The target is phosphoglycolate phosphatase from Gammaproteobacteria.

Target sequence: MSYDSIRALFQGRWPALILFDLDGTLVDSVPDLTFAVDAMLRRMGRAPAGEENVRKWVGNGATMLLRRALANENGESESTADPQVGDALLQQAVQLFNEEYSHYNGTHARLYDGVVETLQDWRTEGAQLAVVTNKPKGFADPLLELLGIHSYFAMIIGGDCLPERKPHPAPLLYVAEQLHLPVSQTLMVGDSRNDVLAALAAGMRVIARRGGYNYGEPIEASHPDFVFDHYGRSGFV

Starting nanobody, numbered sequentially along the chain: QLQLVESGGGLVQAGGSMRLSCAASRNTTGETVGWHRQAPGKQRELVAKIFIDETDYADSVKGRFTISRDNTKNTVYLQMNSLKVEDTAVYYCAAFEWFSAEYYWGQGTQVTVSS

Predicted starting complex, target first:
């Protein structure tokens, strides 16, 4: 029936708790990242990278995104290989990017298609929902509010909420503990090896969206219980 | 990569005040910066943290301690008022760099509150 691939992971029942990653899972963050990267490059006297390039580069993590942006401006190869950028230049870029991103967070990001319908359906099936992200809580909360989905979640855990963060299982276990819901009835939804490794270490089932930000690797290599391409009922058959 | 250097610690009488400084090697806007402390024989605990303009405090220091930031100096401060003997600890500055998902720590500064 509806969402059969999820029900199969829980012996035909529905999970009591569903945890979501944010960037690359629920939210396409590339537009915001592009504005921040291009503002950083402009302040460094360089040409903009543009959204097409940022989308290609973001899959290997934020630090690598900045290395590629700097290497592209310096006339180095546009290969997805790990470019060599000096530490001092990278530190300058990180500083400027962080300043700019504090202004652009939530301004152009958008939900992936089918997210709202899926959150509604999964709550109607009886699950409590939560966010577990490595993004700081101070960025996650206003982003979720702006996108109109904050009220679906019983709890939001940012990367600065606990001493440990994904791929450590502690933030996932913390949510289950605080909501008094069993690990054995908990599903993690993510897009990267950080999500899959955290869930497996927590003893939780995990599904992953293909096409997220996974360090240039296919998410199947981390062995999630199921890989989906899009949200909505047809994404989970 | 990110370097944090604490200063301002020392000996102070109970009821007194002290300000700690955490100088960062770069601007930390968009990163969470916090003060942690470790008393002898105890686990390290969060005291206060700041993210942009949002602050958070441990219950034990609310109303007595204030965290603030001066972005022109890349420095985060911890103003400690009404100090108690129980506040005696090594105080560490820490920053969470969300890009790398890493914490960076300073070497600590000793605060000793005498009765």
């Amino acid at each position: 029936m509806s969402y059969d691939s999820i029900r199969a992971l829980f012996q035909g029942r529905w999970p009591a708790l569903i945890l979501f990653d944010l960037d690359g899972t629920l939210v396409d963050s590339v537009p915001d990242l592009t504005f921040a990267v291009d503002a950083m490059l402009r302040r460094m006297g360089r040409a903009p990278a543009g959204e097409e390039n940022v989308r290609k580069w973001v899959g290997n993590g934020a630090t690598m995104l900045l290395r590629r942006a700097l290497a592209n401006e310096n006339g180095e190869s546009e290969s997805t290989a790990d470019p060599q950028v000096g530490d001092a230049l990278l530190q300058q870029a990180v500083q400027l990017f962080n300043e700019e991103y504090s202004h652009y967070n939530g301004t152009h990001a958008r939900l992936y298609d089918g997210v709202v319908e899926t959150l509604q359906d999964w709550r109607t099936e009886g699950a409590q929902l939560a966010v577990v992200t490595n993004k700081p809580k101070g960025f996650a909360d206003p982003l979720l509010e702006l996108l109109g989905i904050h009220s679906y979640f019983a709890m939001i855990i940012g990367g600065d909420c606990l001493p440990e963060r994904k791929p450590h299982p502690a933030p996932l276990l913390y949510v289950a503990e605080q909501l008094h819901l069993p690990v054995s009835q908990t599903l993690m939804v993510g897009d990267s090896r950080n999500d899959v490794l955290a869930a497996l270490a927590a003893g939780m089932r995990v599904i992953a969206r293909r096409g997220g930000y996974n360090y240039g690797e296919p998410i199947e290599a981390s062995h999630p219980d199921f890989v989906f391409d899009h949200y909505g009922r047809s994404g989970f058959v | 990569q990110l370097q944090l250097v604490e200063s301002g610690g020392g000996l102070v009488q109970a009821g007194g005040s002290m300000r700690l400084s955490c100088a960062a090697s770069r601007n930390t806007t968009g990163e969470t910066v916090g003060w942690h402390r470790q008393a002898p024989g105890k686990q390290r605990e969060l005291v206060a943290k700041i993210f942009i303009d949002e602050t958070d405090y441990a219950d034990s220091v609310k109303g007595r301690f204030t965290i603030s930031r001066d972005n022109t100096k890349n420095t985060v401060y911890l103003q400690m008022n009404s100090l108690k003997v129980e506040d005696t600890a090594v105080y560490y500055c820490a920053a969470f760099e969300w890009f790398s998902a890493e914490y960076y720590w300073g070497q600590g500064t000793q605060v000793t509150v005498s009765s």

Every structure and every verdict on binding here comes from computation, not measurement.

What is the expected effect of p.Thr29Gly, at a binder CDR1 threonine that only grazes the target's Asn98? It is expected to diminish binding relative to the starting design. The mutant cannot be placed on the target with confidence, and so faint a contact hardly explains the loss. Glycine may make the loop too flexible.

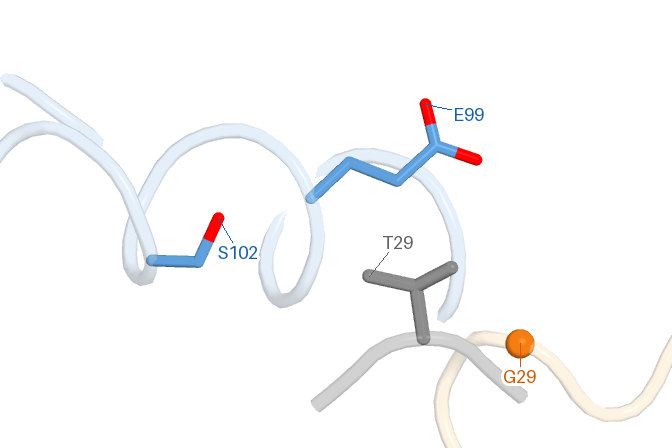
The p.Thr29Gly site with target Glu99 and Ser102, showing the old side chain in gray, the new in orange and target residues in blue. These views use one predicted model apiece and draw its polar contacts as dashes; some don't hold up in repeat predictions, and the text doesn't count them.

The binder's Thr32, also in CDR1, rests against target Asp160 and hydrogen bonds to it. Is p.Thr32His a gain-of-affinity substitution? No, predicted affinity falls. No reliable bound structure emerges, but the histidine ring may be too bulky for the space beside Asp160.

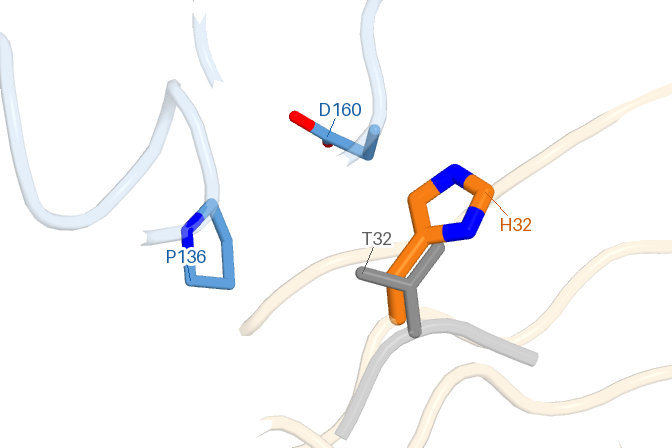
A close-up of p.Thr32His with target Pro136 and Asp160.

In CDR3, the binder's Phe96 lies against the target loop residues Gly159, Asp160 and Arg165. Does the p.Phe96Ser mutant outperform the starting design? No, it is predicted to underperform, and its position on the target is uncertain. Serine is small and polar, so it probably leaves bare the surface that the ring covers.

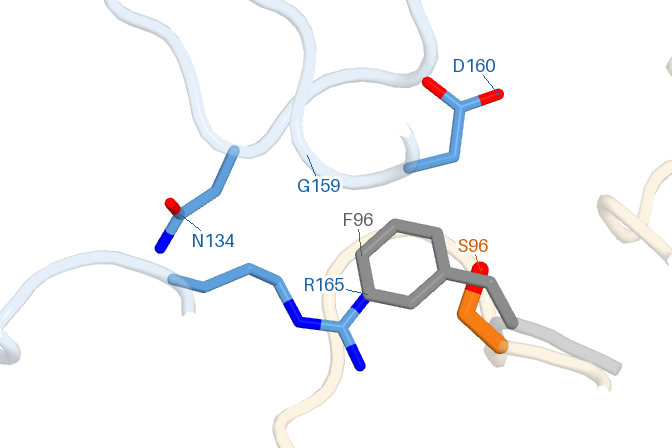
The p.Phe96Ser site with target Asn134, Gly159, Asp160 and Arg165.

The binder's Asn27, in CDR1, leans on Gln95 of a target helix and shares a backbone hydrogen bond with it. Is p.Asn27Asp likely to gain or lose affinity? It is predicted to lose affinity, with no dependable view of the new contacts. Aspartate has nearly the same shape as asparagine, so its negative charge is the likely problem, perhaps because target Glu99 is nearby.

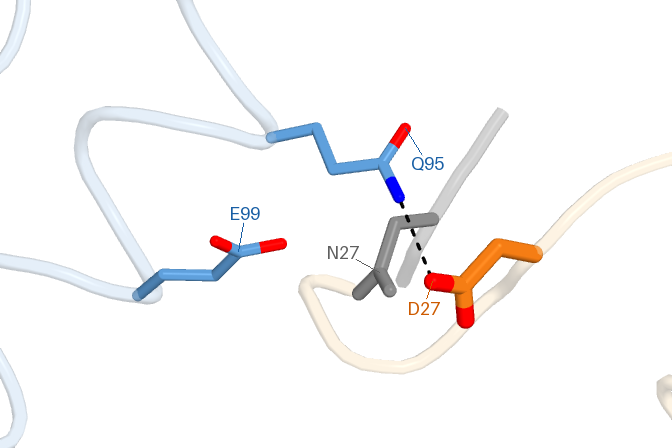
A view of p.Asn27Asp with target Gln95 and Glu99.

What verdict would you give p.Ile52Val, at a binder CDR2 isoleucine that touches target Phe139? Unfavorable: computed binding goes down, and the bound arrangement is left in doubt. Valine is only one carbon smaller, but nonpolar contacts depend on a close fit, and that carbon may be needed to reach the ring.

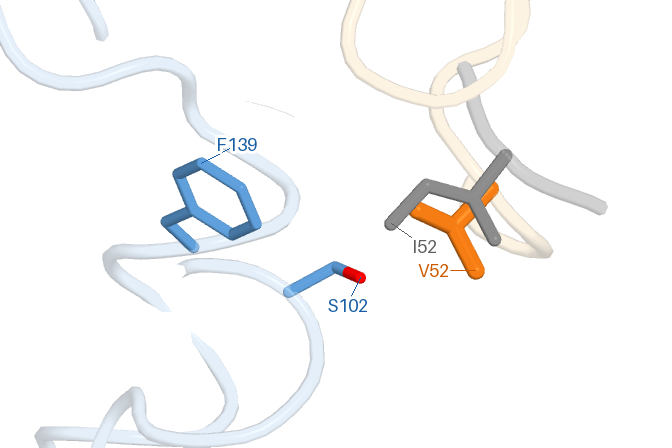
The p.Ile52Val site with target Ser102 and Phe139.

The binder's Glu31, in CDR1, hydrogen bonds to target Asn98. Would p.Glu31Gln strengthen the grip? No, the modelled grip weakens, and the new contacts cannot be read reliably. Glutamine keeps the length but drops the charge, which suggests that a carboxylate is the better partner for the amide of Asn98.

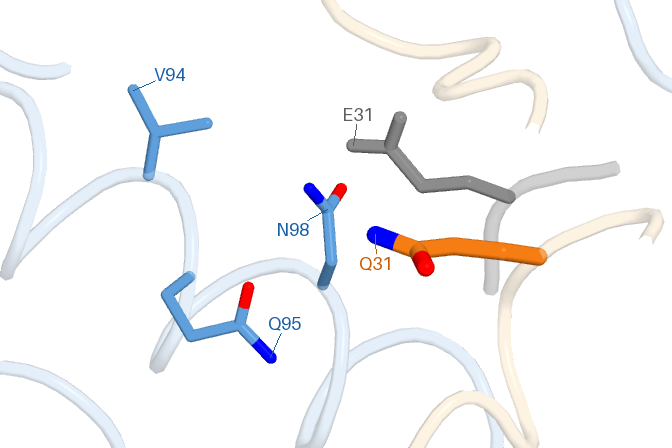
A close-up of p.Glu31Gln with target Val94, Gln95 and Asn98.

The binder's Phe99, in CDR3, nestles against Ala62, Leu66 and Phe97 on the target's helices. What should p.Phe99Lys do to binding? It is expected to diminish it, so the starting design remains the current lead. No trustworthy complex is obtained, but this patch is nonpolar, and burying a lysine charge there without a partner would probably be costly.

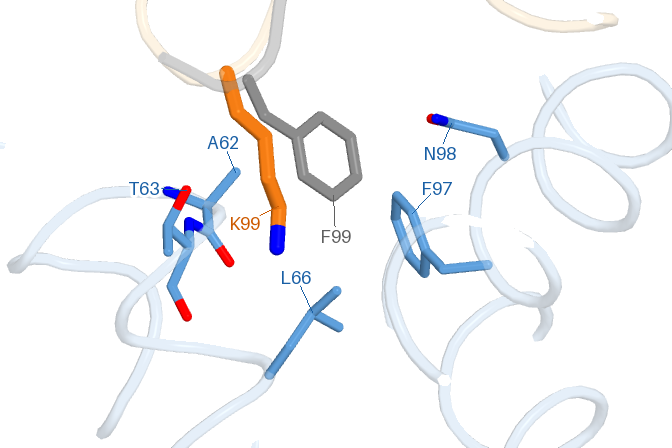
The p.Phe99Lys mutant laid onto the earlier design's pose, with target Ala62, Thr63, Leu66, Phe97 and Asn98.

Does p.Thr32Pro raise affinity, given that the binder's threonine both touches and hydrogen bonds to target Asp160? Yes, predicted affinity improves, and this mutant becomes the current lead. Proline gives up the hydrogen bond but sits against both Pro136 and Asp160 of the target. Elsewhere, binder Phe96 reaches target Pro136, binder Phe99 meets target Thr63, and binder Tyr103 hydrogen bonds to the backbone of target Asp160. A compact ring may fit where histidine does not, and its rigidity may steady CDR1.

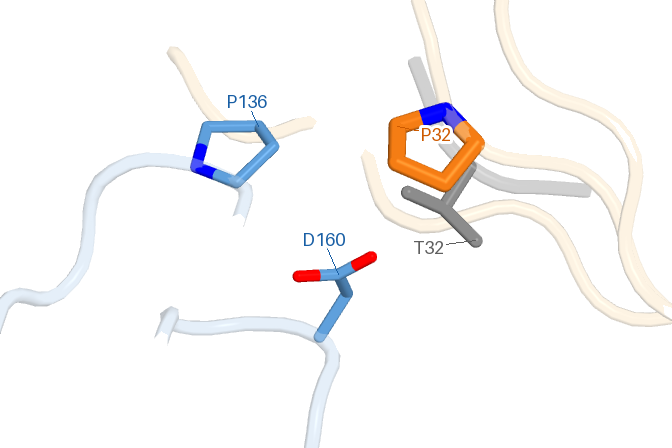
The p.Thr32Pro site with target Pro136 and Asp160.

The binder's Phe99 now contacts target Ala62, Thr63, Leu66 and Phe97. Is it fair to say that p.Phe99Leu outperforms the current lead? Yes, it is predicted to, and it is carried forward with p.Thr32Pro. Leucine stays against target Leu66 and Phe97 and makes a backbone hydrogen bond with Thr63, while binder Trp98 gains contact with target Lys135. Taken with the lysine result, this suggests that the patch needs a nonpolar side chain and accommodates a branched one more easily than a ring.

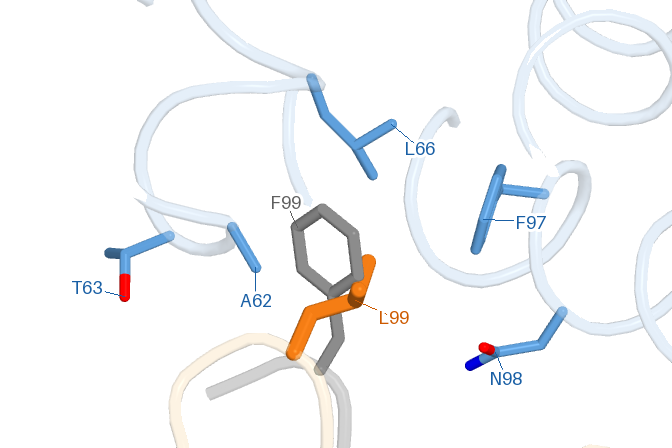
A view of p.Phe99Leu with target Ala62, Thr63, Leu66, Phe97 and Asn98.

The binder's Tyr103, in CDR3, lies alongside target Arg165. Would you expect p.Tyr103Asp to gain or lose affinity? A gain is predicted, and the substitution joins p.Thr32Pro + p.Phe99Leu in the current lead. Aspartate forms a salt bridge with Arg165. Pairing the arginine with an opposite charge appears to be worth more here than resting a ring against it.

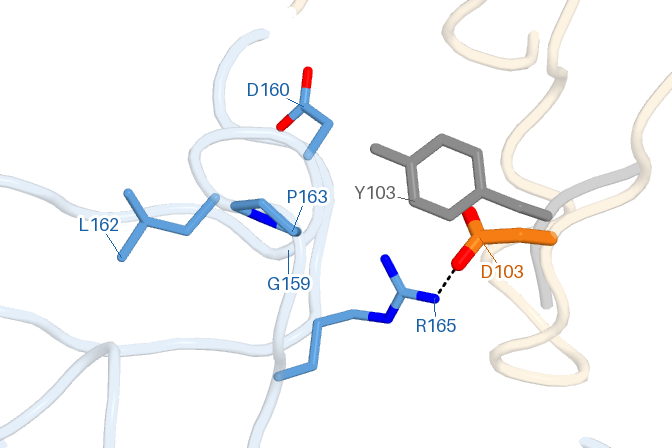
The p.Tyr103Asp site with target Gly159, Asp160, Leu162, Pro163 and Arg165.

In CDR2, the binder's Lys49 forms a salt bridge with target Asp160 and hydrogen bonds to its backbone. How would you judge p.Lys49Asn? Strongly unfavorable: computed binding drops far below that of the current lead. Asparagine still hydrogen bonds to Asp160, but the salt bridge is gone, which is probably the main cost. Binder Glu54 also comes close to the like-charged target Asp141, and binder Phe96 leaves target Asp160. Backbone hydrogen bonds from binder Gln1 and Asn27 to target Asp87 and Gln95, respectively, disappear too.

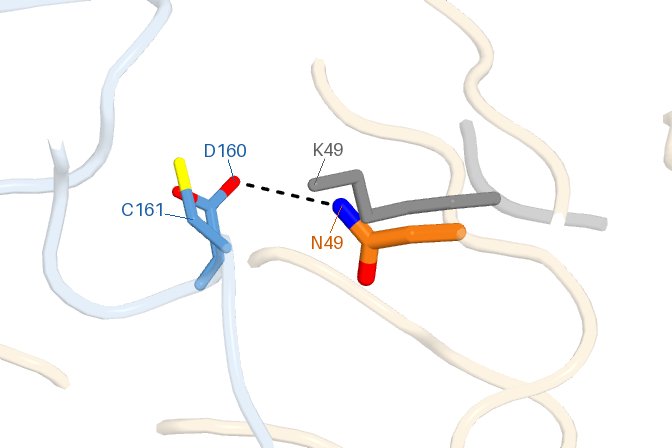
A close-up of p.Lys49Asn with target Asp160 and Cys161.

The binder's Phe51, in CDR2, presses against target Pro136, Gly138 and Phe139. Would p.Phe51Tyr tighten the binder's hold? No, the hold is predicted to weaken greatly, and no convincing bound arrangement is found. Tyrosine adds only a hydroxyl, so the ring may sit too snugly to admit an extra polar group.

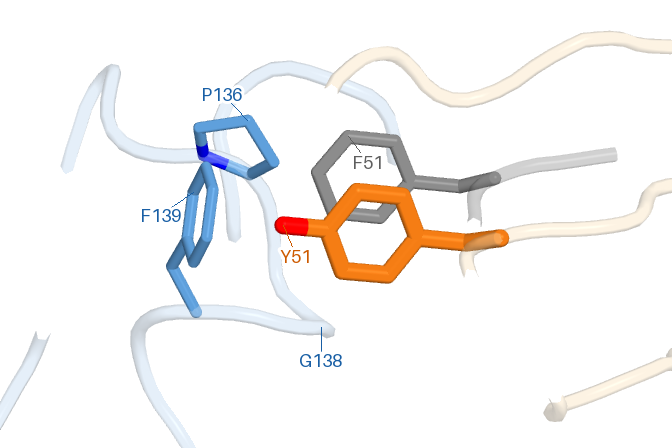
The p.Phe51Tyr site with target Pro136, Gly138 and Phe139.

What effect would you expect from p.Glu31Tyr, which replaces the binder glutamate that hydrogen bonds to target Asn98? Binding is expected to diminish. Tyrosine merely brushes target Val94, Gln95 and Asn98. Binder Glu97 picks up a hydrogen bond to target Asn98 and binder Lys49 settles against target Asp160, but binder Asn27 lets go of target Gln95 and binder Gln1 loses its bond to target Asp87. As with glutamine, the missing carboxylate is a plausible cause.

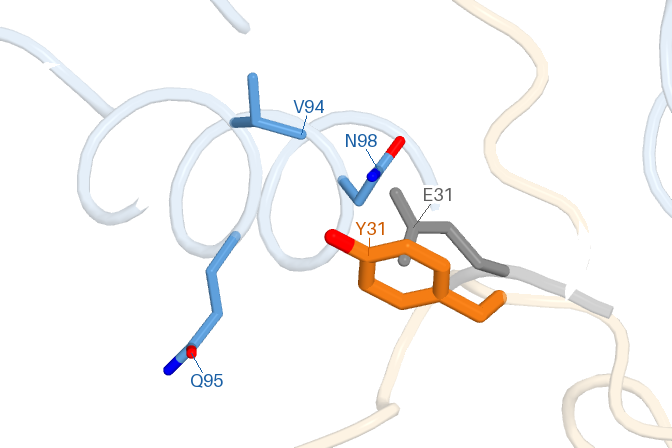
A view of p.Glu31Tyr with target Val94, Gln95 and Asn98.

The binder's Gly30, in CDR1, makes only glancing contact with target Asn98 and Phe139. Is p.Gly30Asn a gain-of-affinity substitution? No, predicted affinity falls steeply. Asparagine lies against target Asn98, shares a backbone hydrogen bond with it and also bonds to target Ser102. Meanwhile, binder Gln1 loses its bond to target Asp87, and binder Arg26 no longer rests on target Gln91. These contacts do not explain so large a drop. The loop may need a backbone shape that glycine adopts most easily.

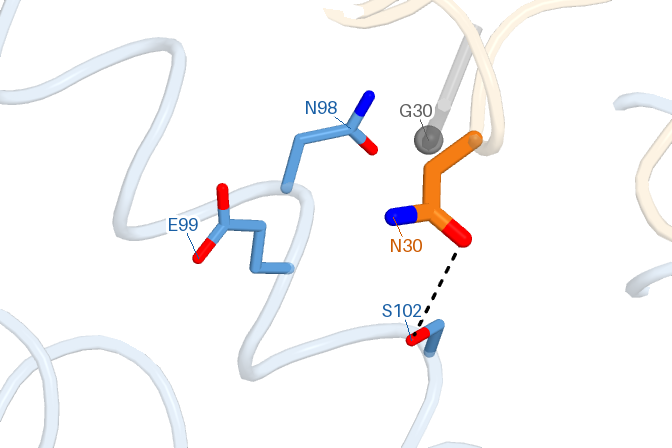
The p.Gly30Asn site with target Asn98, Glu99 and Ser102.

In CDR3, the binder's Trp98 sits among target Phe97, Tyr101, Pro136 and Phe139 and hydrogen bonds to target Asn98. Does the p.Trp98Gly mutant outperform the current lead? No, it is predicted to underperform by a wide margin, and where it would sit is unclear. Removing the whole side chain probably leaves a cavity in this largely aromatic cluster.

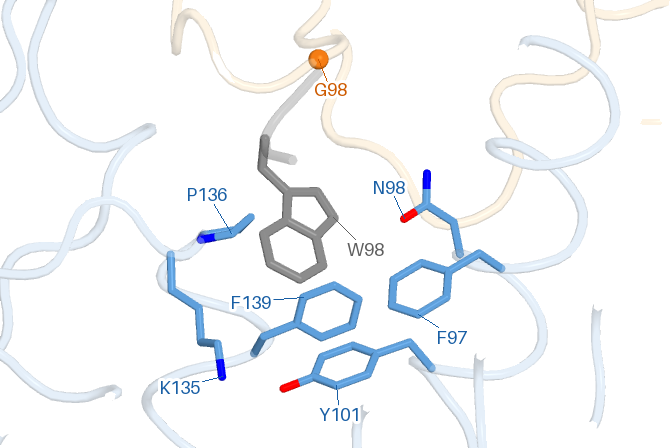
The p.Trp98Gly mutant laid onto the earlier design's pose, with target Phe97, Asn98, Tyr101, Lys135, Pro136 and Phe139.

Is affinity likely to rise or fall with p.Glu31Arg, which reverses the charge of the binder residue hydrogen bonded to target Asn98? It is predicted to fall. Arginine rests on Asn98 and hydrogen bonds to target Gln95 instead. Binder Asn27 gains a hydrogen bond to target Glu99, and binder Glu97 a backbone one with target Arg165. However, binder Gln1, Arg26 and Asn27 give up contacts with target Asp87, Gln91 and Gln95, respectively. Amide, aromatic and basic replacements all fare worse, suggesting a preference for the acid.

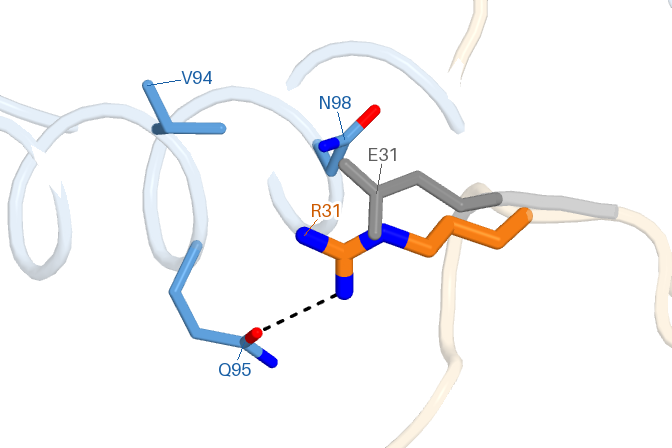
A close-up of p.Glu31Arg with target Val94, Gln95 and Asn98.

What is your verdict on p.Asn27Lys, where the binder's asparagine touches target Gln95 and shares a backbone hydrogen bond with it? Neutral: computed binding is about flat, and the current lead keeps Asn27. Lysine preserves both interactions, as is reasonable when the bond runs through the backbone. Although aspartate was tried in an earlier background, the comparison suggests that this position tolerates positive charge better than negative.

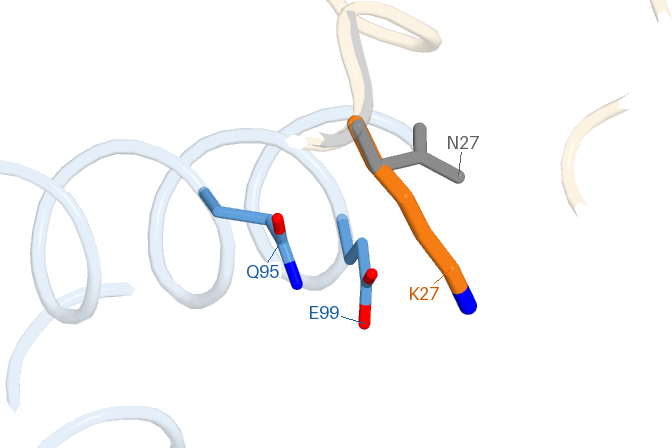
The p.Asn27Lys site with target Gln95 and Glu99.

The best design overall is p.Thr32Pro + p.Phe99Leu + p.Tyr103Asp. It is predicted to bind far better than the starting design, and its interface is modelled with confidence.

Final sequence: QLQLVESGGGLVQAGGSMRLSCAASRNTTGEPVGWHRQAPGKQRELVAKIFIDETDYADSVKGRFTISRDNTKNTVYLQMNSLKVEDTAVYYCAAFEWLSAEDYWGQGTQVTVSS

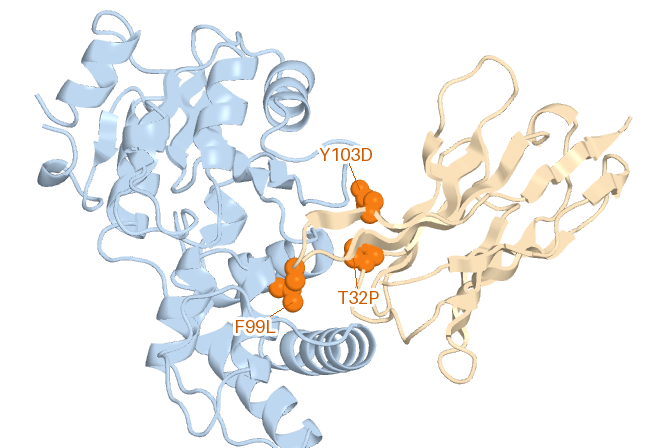
The whole final complex, with the target in pale blue, the binder in pale orange and the side chains that differ from the start as orange spheres.

What, then, does this target want from a binder? The predictions favor a closely fitted nonpolar core. That means the binder's large Trp98 among the target's aromatic rings, its Phe51 and Ile52 against target Phe139, and its Phe96 over target Gly159, Asp160 and Arg165. Leucine at binder position 99 suits target Leu66 and Phe97, and a compact proline at binder position 32 suits target Pro136 and Asp160. Around this core, the predictions favor matched polar partners: binder Lys49 with target Asp160, binder Asp103 with target Arg165, and binder Glu31 with target Asn98.

On the binder, they argue against shrinking residues 52, 96 or 98, adding a hydroxyl at 51, putting lysine at 99 or histidine at 32, and giving up the charges of Glu31 or Lys49. In the rest of CDR1, they favor keeping Thr29 and Gly30, little as these touch the target, and accept asparagine or lysine at position 27 while disfavoring aspartate.